Recognition of an SCP2 domain-containing protein by a nanobody

The target was an SCP2 domain-containing protein from Alcaligenaceae.

Target sequence: MIDIQESLAQLPERFNKKLYFVQHAKRLNTRFLLVSGDASYRIQILEGKVAAVQTGPFIMGEWDFCIRADEDTWQIFWSPAPPPGYHDVMALSKARRMSIQGNIYPFMSNLLYFKELLSTVRHPGATK

Starting nanobody: QVQLQESGGGLVQAGGSLRLSCAASGHTFSIRVVGWFRQAPGKEREFVGAILLSNGRTSYADSVKDRFTISRDNAKNTVYLEMNNLKPEDTAVYYCAAYVAEPIEPGTYLPSEYWGQGTQVTVSS

A model of the two together, with the target as the first chain:
């Protein structure tokens, strides 16, 4: 089991050095919530970089979209060797274990970016 | 509940042009983004470009920028990839992908992705 709050707080250090993803998302500016059961975390993206991570609760209008799942789903997704169907957010959505609320277009139009961003919690970035 | 079929691939000489088509059928109303990808032998699948169906905005990988153009025909549920000034390194199987967001209640969606079977593009020197 990981400490979700602590792991998400390390995203600016670990994700922003993945230059391929940052460079291909220079037009991406969004704030989104990662929702784990009753806990929520707002992640701010500015020009493809993680600029801030904040712990909830939040009121309406402070984010563009939410990625929602229960905590045990996130814990399995971020485990070192997730079972088939738990390693990929689209598979979680197909199994109805994950959903998106709000303005979906930043997520859908940058899907490879968000897949890598979320997987960075599992594999704190050792690569440049 | 979305099916995609690529077409228009073939053999072309360097400097030539091709137009690929991605025809969508099924629950096409929920398609939000269509992307083009390619995979050369022995390499990982790479992003080529995408179009947002809400407003028609496009984006492209740096390697194809200014040579490739994505467009759409909503009446035919078809997205096109126009490839100009083709180079041998553009040789690959080209895939289209549809990124779908099915509503389950107001403001809440289940995203999913669907892929075509691919079409071969071969650029000879």

Residues are numbered sequentially along each chain, not by an antibody scheme. The target site combined a strand (S99 to Q101) with a largely nonpolar helical surface (M90, I104, Y105, F107, M108 and L111) and the charged residues D88, R96 and K115. The nanobody met it mainly through CDR3, with further contacts from CDR1 and CDR2. All structures and outcomes here were computed predictions, not laboratory measurements. Each round edited the current lead, initially the starting nanobody, and was judged against it.

1. V33K in CDR1 was paired with T108N in CDR3. V33 had rested on target M108, while T108 only grazed target S99, I100 and Q101. Predicted binding was greatly reduced, and the edits were dropped. No reliable pose emerged. A charge beside nonpolar M108 may have been costly, but the two effects were not separated.

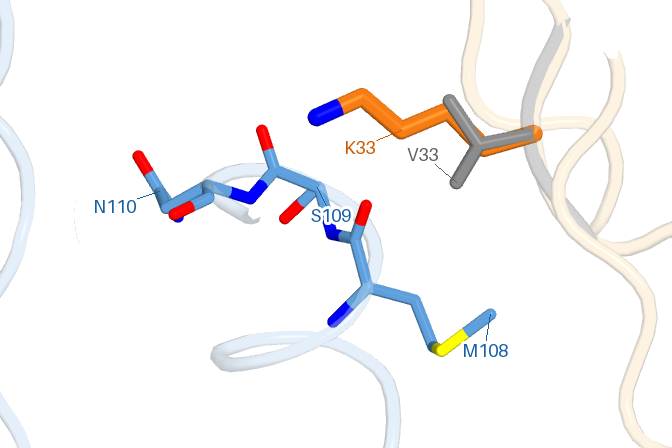
V33K is overlaid on the lead's pose near target M108, S109 and N110, with the old side chain gray, the new one orange and target residues blue. The close-ups each come from a single predicted structure, whose polar contacts are dashed; the text goes by what most predictions agree on, which may be fewer bonds.

2. S54T in CDR2 came with E113L in CDR3. S54 had touched target Y105, and E113 had lain against target M90, near D88, forming a salt bridge with K115. The pair was predicted to be strongly deleterious and was not kept. The binder could not be placed with confidence. Loss of the salt bridge and crowding by threonine's extra methyl group were both possible causes.

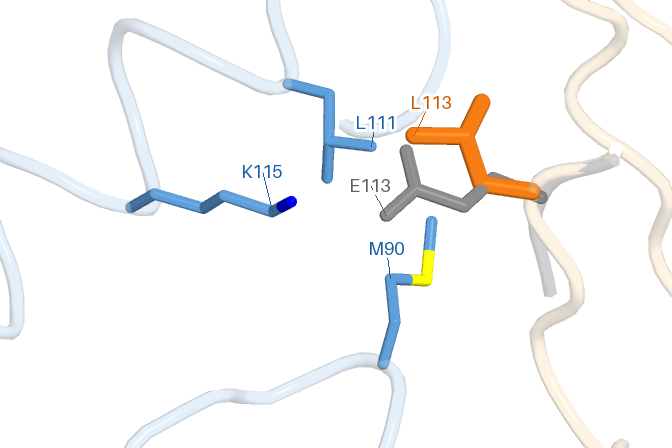
E113L is overlaid on the lead's pose beside target M90, L111 and K115.

3. L110M changed a CDR3 leucine that lay against target R96 and S99. It was expected to reduce affinity sharply, so leucine stayed. With no dependable structure, the cause was uncertain, though flexible, unbranched methionine may have fitted this surface less well than a branched side chain.

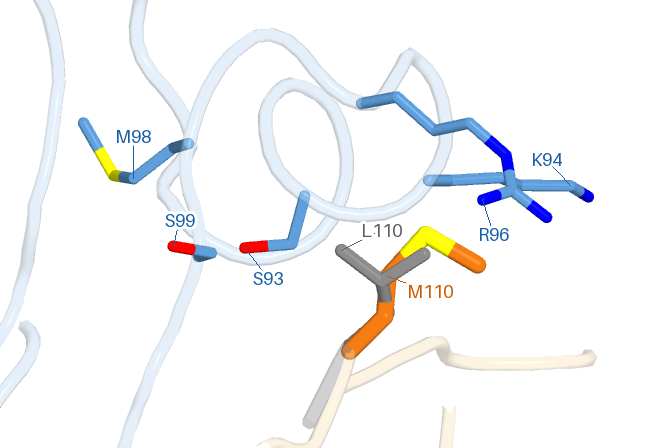
L110M is shown with target S93, K94, R96, M98 and S99.

4. V100T altered a CDR3 valine that only brushed target M108. Predicted binding fell steeply, and the edit was discarded. No credible pose was found, and so slight a contact did not explain the loss. Threonine resembles valine in shape, so its hydroxyl may have disturbed nonpolar packing that supported the loop.

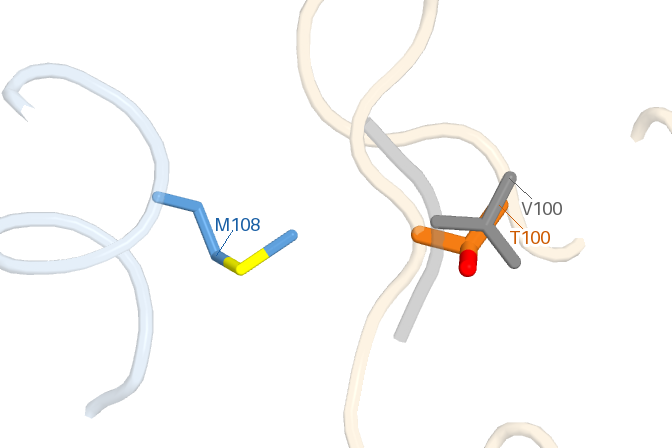
V100T is superimposed on the lead's pose next to target M108.

5. L52A shortened a CDR2 side chain that sat against target S109. The edit was predicted to be highly deleterious, and the current lead stood. The variant's placement was uncertain, but alanine was probably too small to fill the space leucine had occupied against the helix.

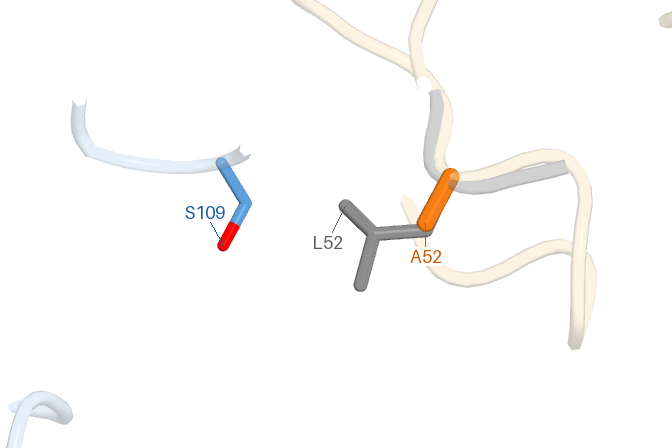
L52A is superimposed on the lead's pose next to target S109.

6. Y99L replaced a CDR3 tyrosine in contact with target L111. A large reduction in affinity was expected, and tyrosine was retained. No trustworthy complex was obtained. Leucine, though nonpolar, may have lacked the reach and flat face of the ring.

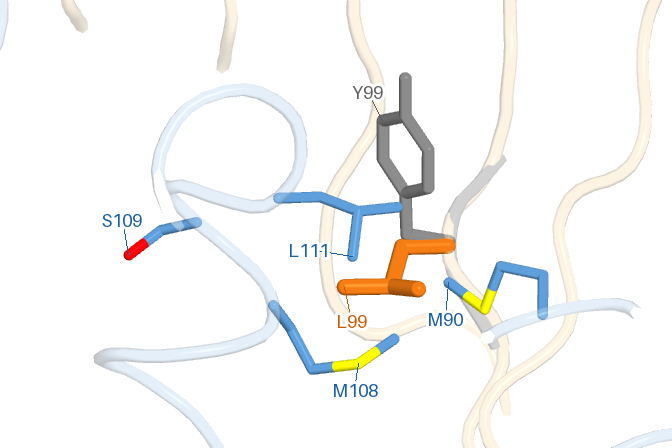
Y99L is overlaid on the lead's pose among target M90, M108, S109 and L111.

7. T108S and E113D each removed one carbon from CDR3. T108 had skimmed the target strand, while E113 had touched target M90 and paired with K115. Predicted binding was much reduced, and neither edit was kept. The new contacts could not be defined. Aspartate keeps the charge but may have been too short for the same interactions, although serine could also have contributed.

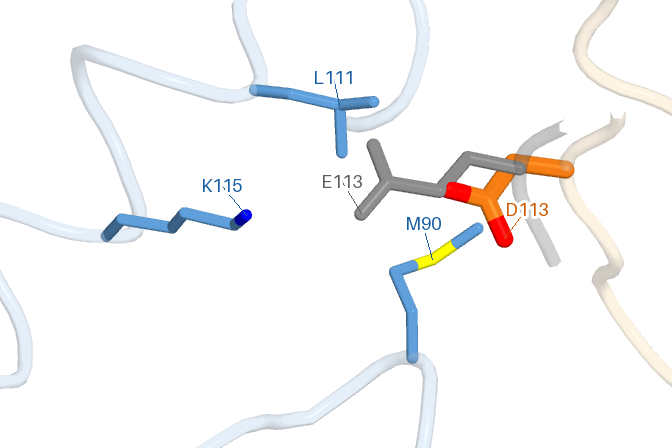
E113D is shown with target M90, L111 and K115.

8. E113L was made alone, replacing the glutamate that met target M90 and K115. It was predicted to be strongly deleterious and was set aside. There was again no reliable pose. This edit was thus enough for a loss like that in round 2, leaving the effect of S54T unknown. Nonpolar contact with M90 apparently could not substitute for the carboxylate.

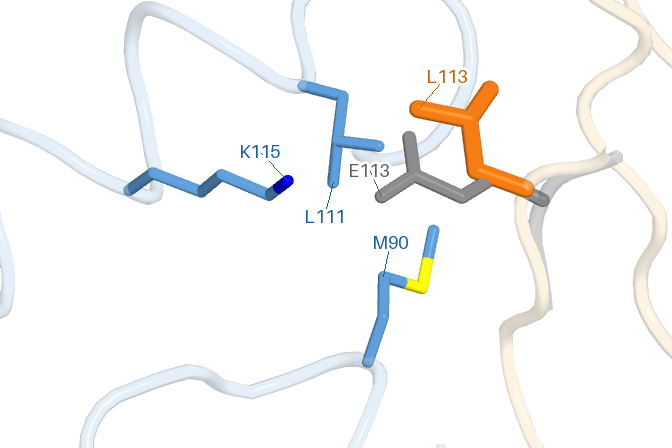
E113L alone is laid onto the lead's pose near target M90, L111 and K115.

9. R32Y in CDR1 was combined with L110I in CDR3. R32 had lain on target I104 and Y105, and L110 on target R96 and S99. Predicted binding was improved, and the variant became the current lead. Both positions kept their partners, while Y32 added target M108 and I110 added target S93. Binder V33 lost its close contact with M108. An aromatic ring plausibly suited the nonpolar patch better than arginine, and isoleucine preserved branching, but neither edit could be credited alone.

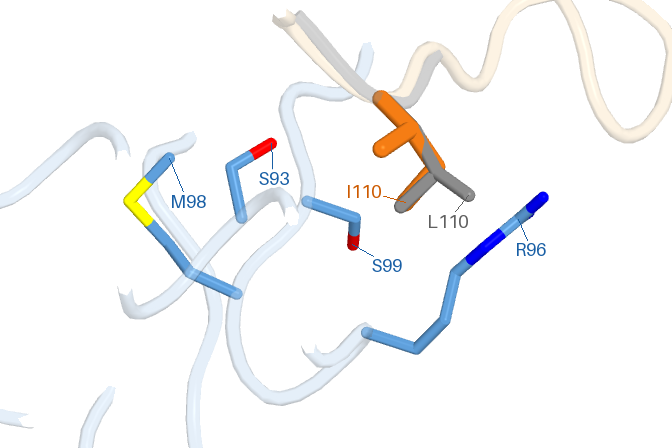
L110I is shown with target S93, R96, M98 and S99.

10. G107Q and Y109R changed the CDR3 segment running along the target strand. G107 and Y109 had formed main-chain hydrogen bonds with target G102 and I100, respectively, and Y109 also leaned on target I104. The pair was expected to reduce affinity greatly and was dropped. No clear binding mode remained. A side chain at 107 might have strained the backbone pairing, or arginine might have suited I104 poorly.

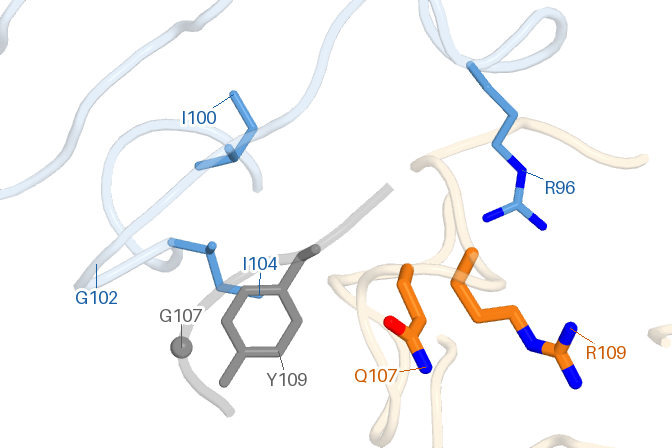
Y109R and G107Q are overlaid on the lead's pose with target R96, I100, G102 and I104.

11. V100A and Y109V made two CDR3 side chains smaller. V100 had had marginal contact with target M108, while Y109 had engaged target I100 and I104. Predicted binding was severely reduced, leaving the current lead in place. The complex could not be modelled confidently. Lost bulk, either within the loop or against I104, was a plausible cause.

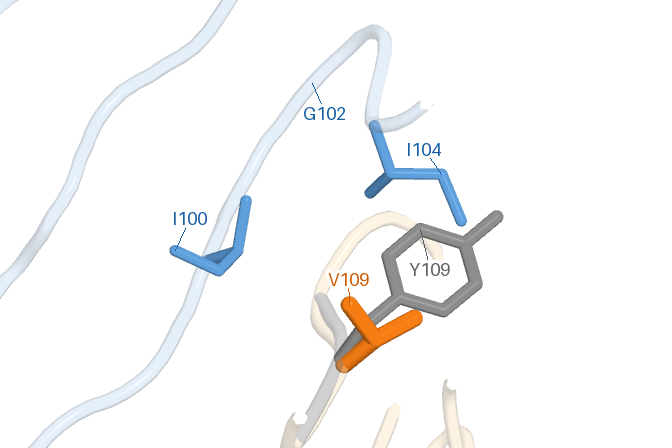
Y109V is shown with target I100, G102 and I104.

12. Y109F removed the hydroxyl from the tyrosine that paired with the backbone of target I100 and rested on I104. The edit was predicted to be roughly neutral and was not carried forward. F109 made both of the same contacts, suggesting that the ring and main chain mattered more than the hydroxyl.

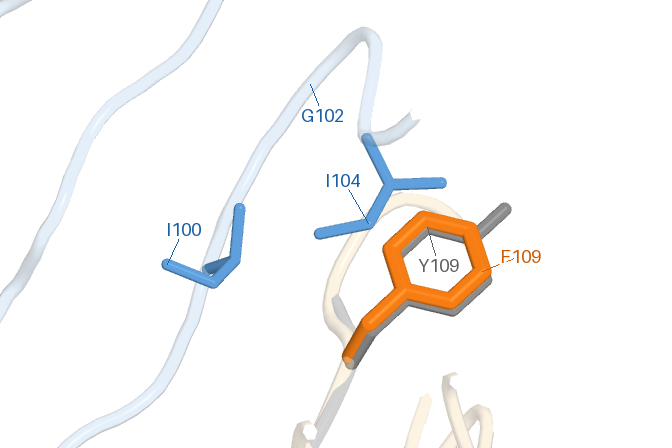
Y109F is shown with target I100, G102 and I104.

13. V33Y and T108Q enlarged two residues that lightly touched the target, V33 at M108 and T108 along the strand. Together they were predicted to be highly deleterious, and both were discarded. Y33 reached target L112, Q108 hydrogen-bonded to target S99, and binder Y99 gained contact with target M90. These added contacts did not explain the loss, although the extra bulk may have compromised the overall fit.

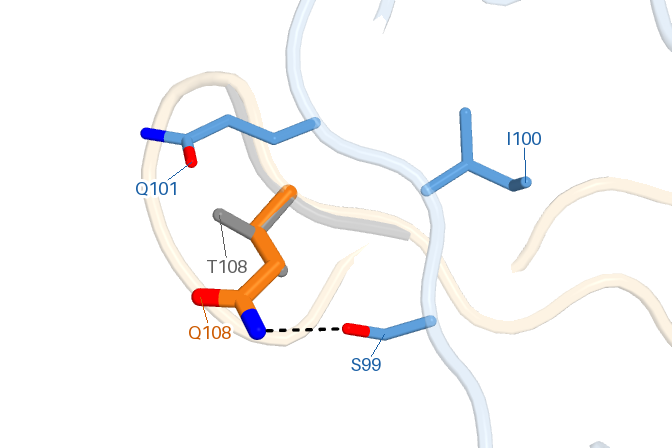
T108Q is shown with target S99, I100 and Q101.

14. P111L replaced a CDR3 proline nestled among target M90, S93, M98, I100, F107 and M108, its backbone hydrogen-bonded to S93. The edit was expected to enhance affinity, and this variant became the current lead. The new leucine kept the hydrogen bond and every neighbor except M98, while binder I110 lost its contact with S93. The larger side chain probably filled this nonpolar pocket more fully.

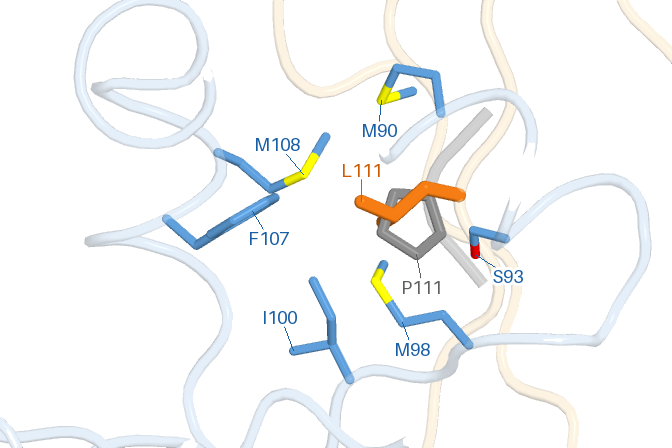
P111L is shown among target M90, S93, M98, I100, F107 and M108.

15. P106D replaced a CDR3 proline that had no persistent contact with the target. Predicted binding was essentially unchanged, so proline stayed. D106 made a backbone hydrogen bond to target Q101, while binder I110 lost its packing against target S99. The gain and loss may have offset each other.

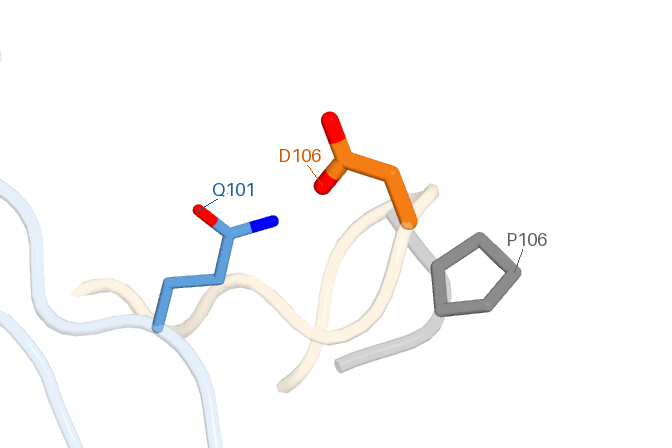
P106D is shown beside target Q101.

16. E105G removed the side chain of a CDR3 glutamate that lacked a stable target partner. It was predicted to be about neutral and was not adopted. Glycine made no lasting contact either, consistent with a position outside the interface.

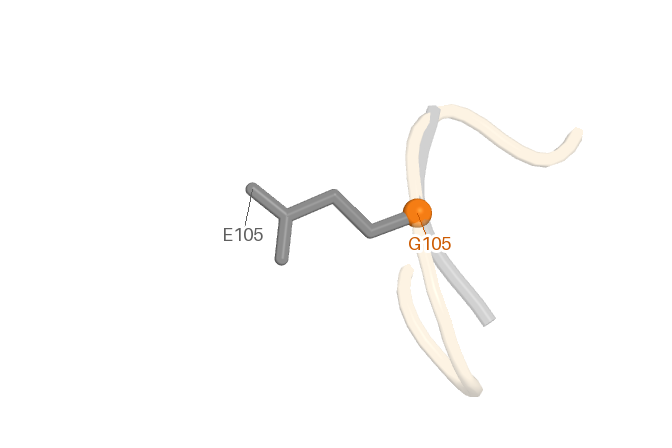
E105G is shown with no target residue near enough to draw.

17. T108N was made alone, at the threonine that grazed target S99, I100 and Q101. Predicted binding was reduced, and threonine was retained. N108 settled against target Q101, but binder I110 lost its contact with target S99. Beta-branched threonine may have better supported the extended backbone beside the strand. The larger loss in round 1, though on an earlier lead, suggested that V33K had carried its own cost.

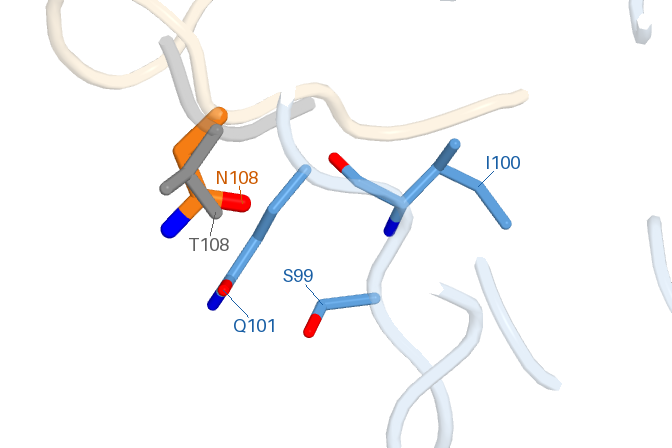
T108N is shown with target S99, I100 and Q101.

The best design was the lead from round 14, carrying R32Y, L110I and P111L. Its predicted binding was greatly improved over the start, and its interface was modelled with moderate confidence. In that model, binder A101 touched target M108, framework F47 met target L112, and framework D62 hydrogen-bonded to target H24. Binder E113 still lay on target M90 but no longer showed the salt bridge to K115. Like charges stood close at binder E113 and target D88, and at binder R57 and target R27.

Final nanobody: QVQLQESGGGLVQAGGSLRLSCAASGHTFSIYVVGWFRQAPGKEREFVGAILLSNGRTSYADSVKDRFTISRDNAKNTVYLEMNNLKPEDTAVYYCAAYVAEPIEPGTYILSEYWGQGTQVTVSS

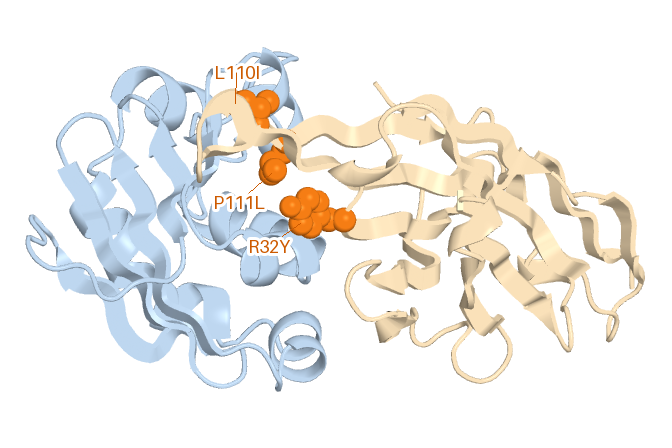
The final complex is shown with the target pale blue, the binder pale orange and the side chains from R32Y, L110I and P111L as orange spheres.

Against this target, the predictions favored a CDR3 that paired its backbone with target G102 and I100 through binder positions 107 and 109, and placed leucine at 111 in the pocket formed by target M90, I100, F107 and M108. They favored an aromatic ring at binder 109, with or without a hydroxyl, and tyrosine at 32 together with isoleucine at 110. They also favored keeping binder L52, Y99, V100, T108 and E113, whereas positions 105 and 106 tolerated the edits tried. They disfavored smaller side chains at 52 and 99, a hydroxyl at 100, asparagine at 108, methionine at 110 and leucine in place of the charge at 113. Large residues at 33 and loss of glycine at 107 were also suspect, though tested only in pairs.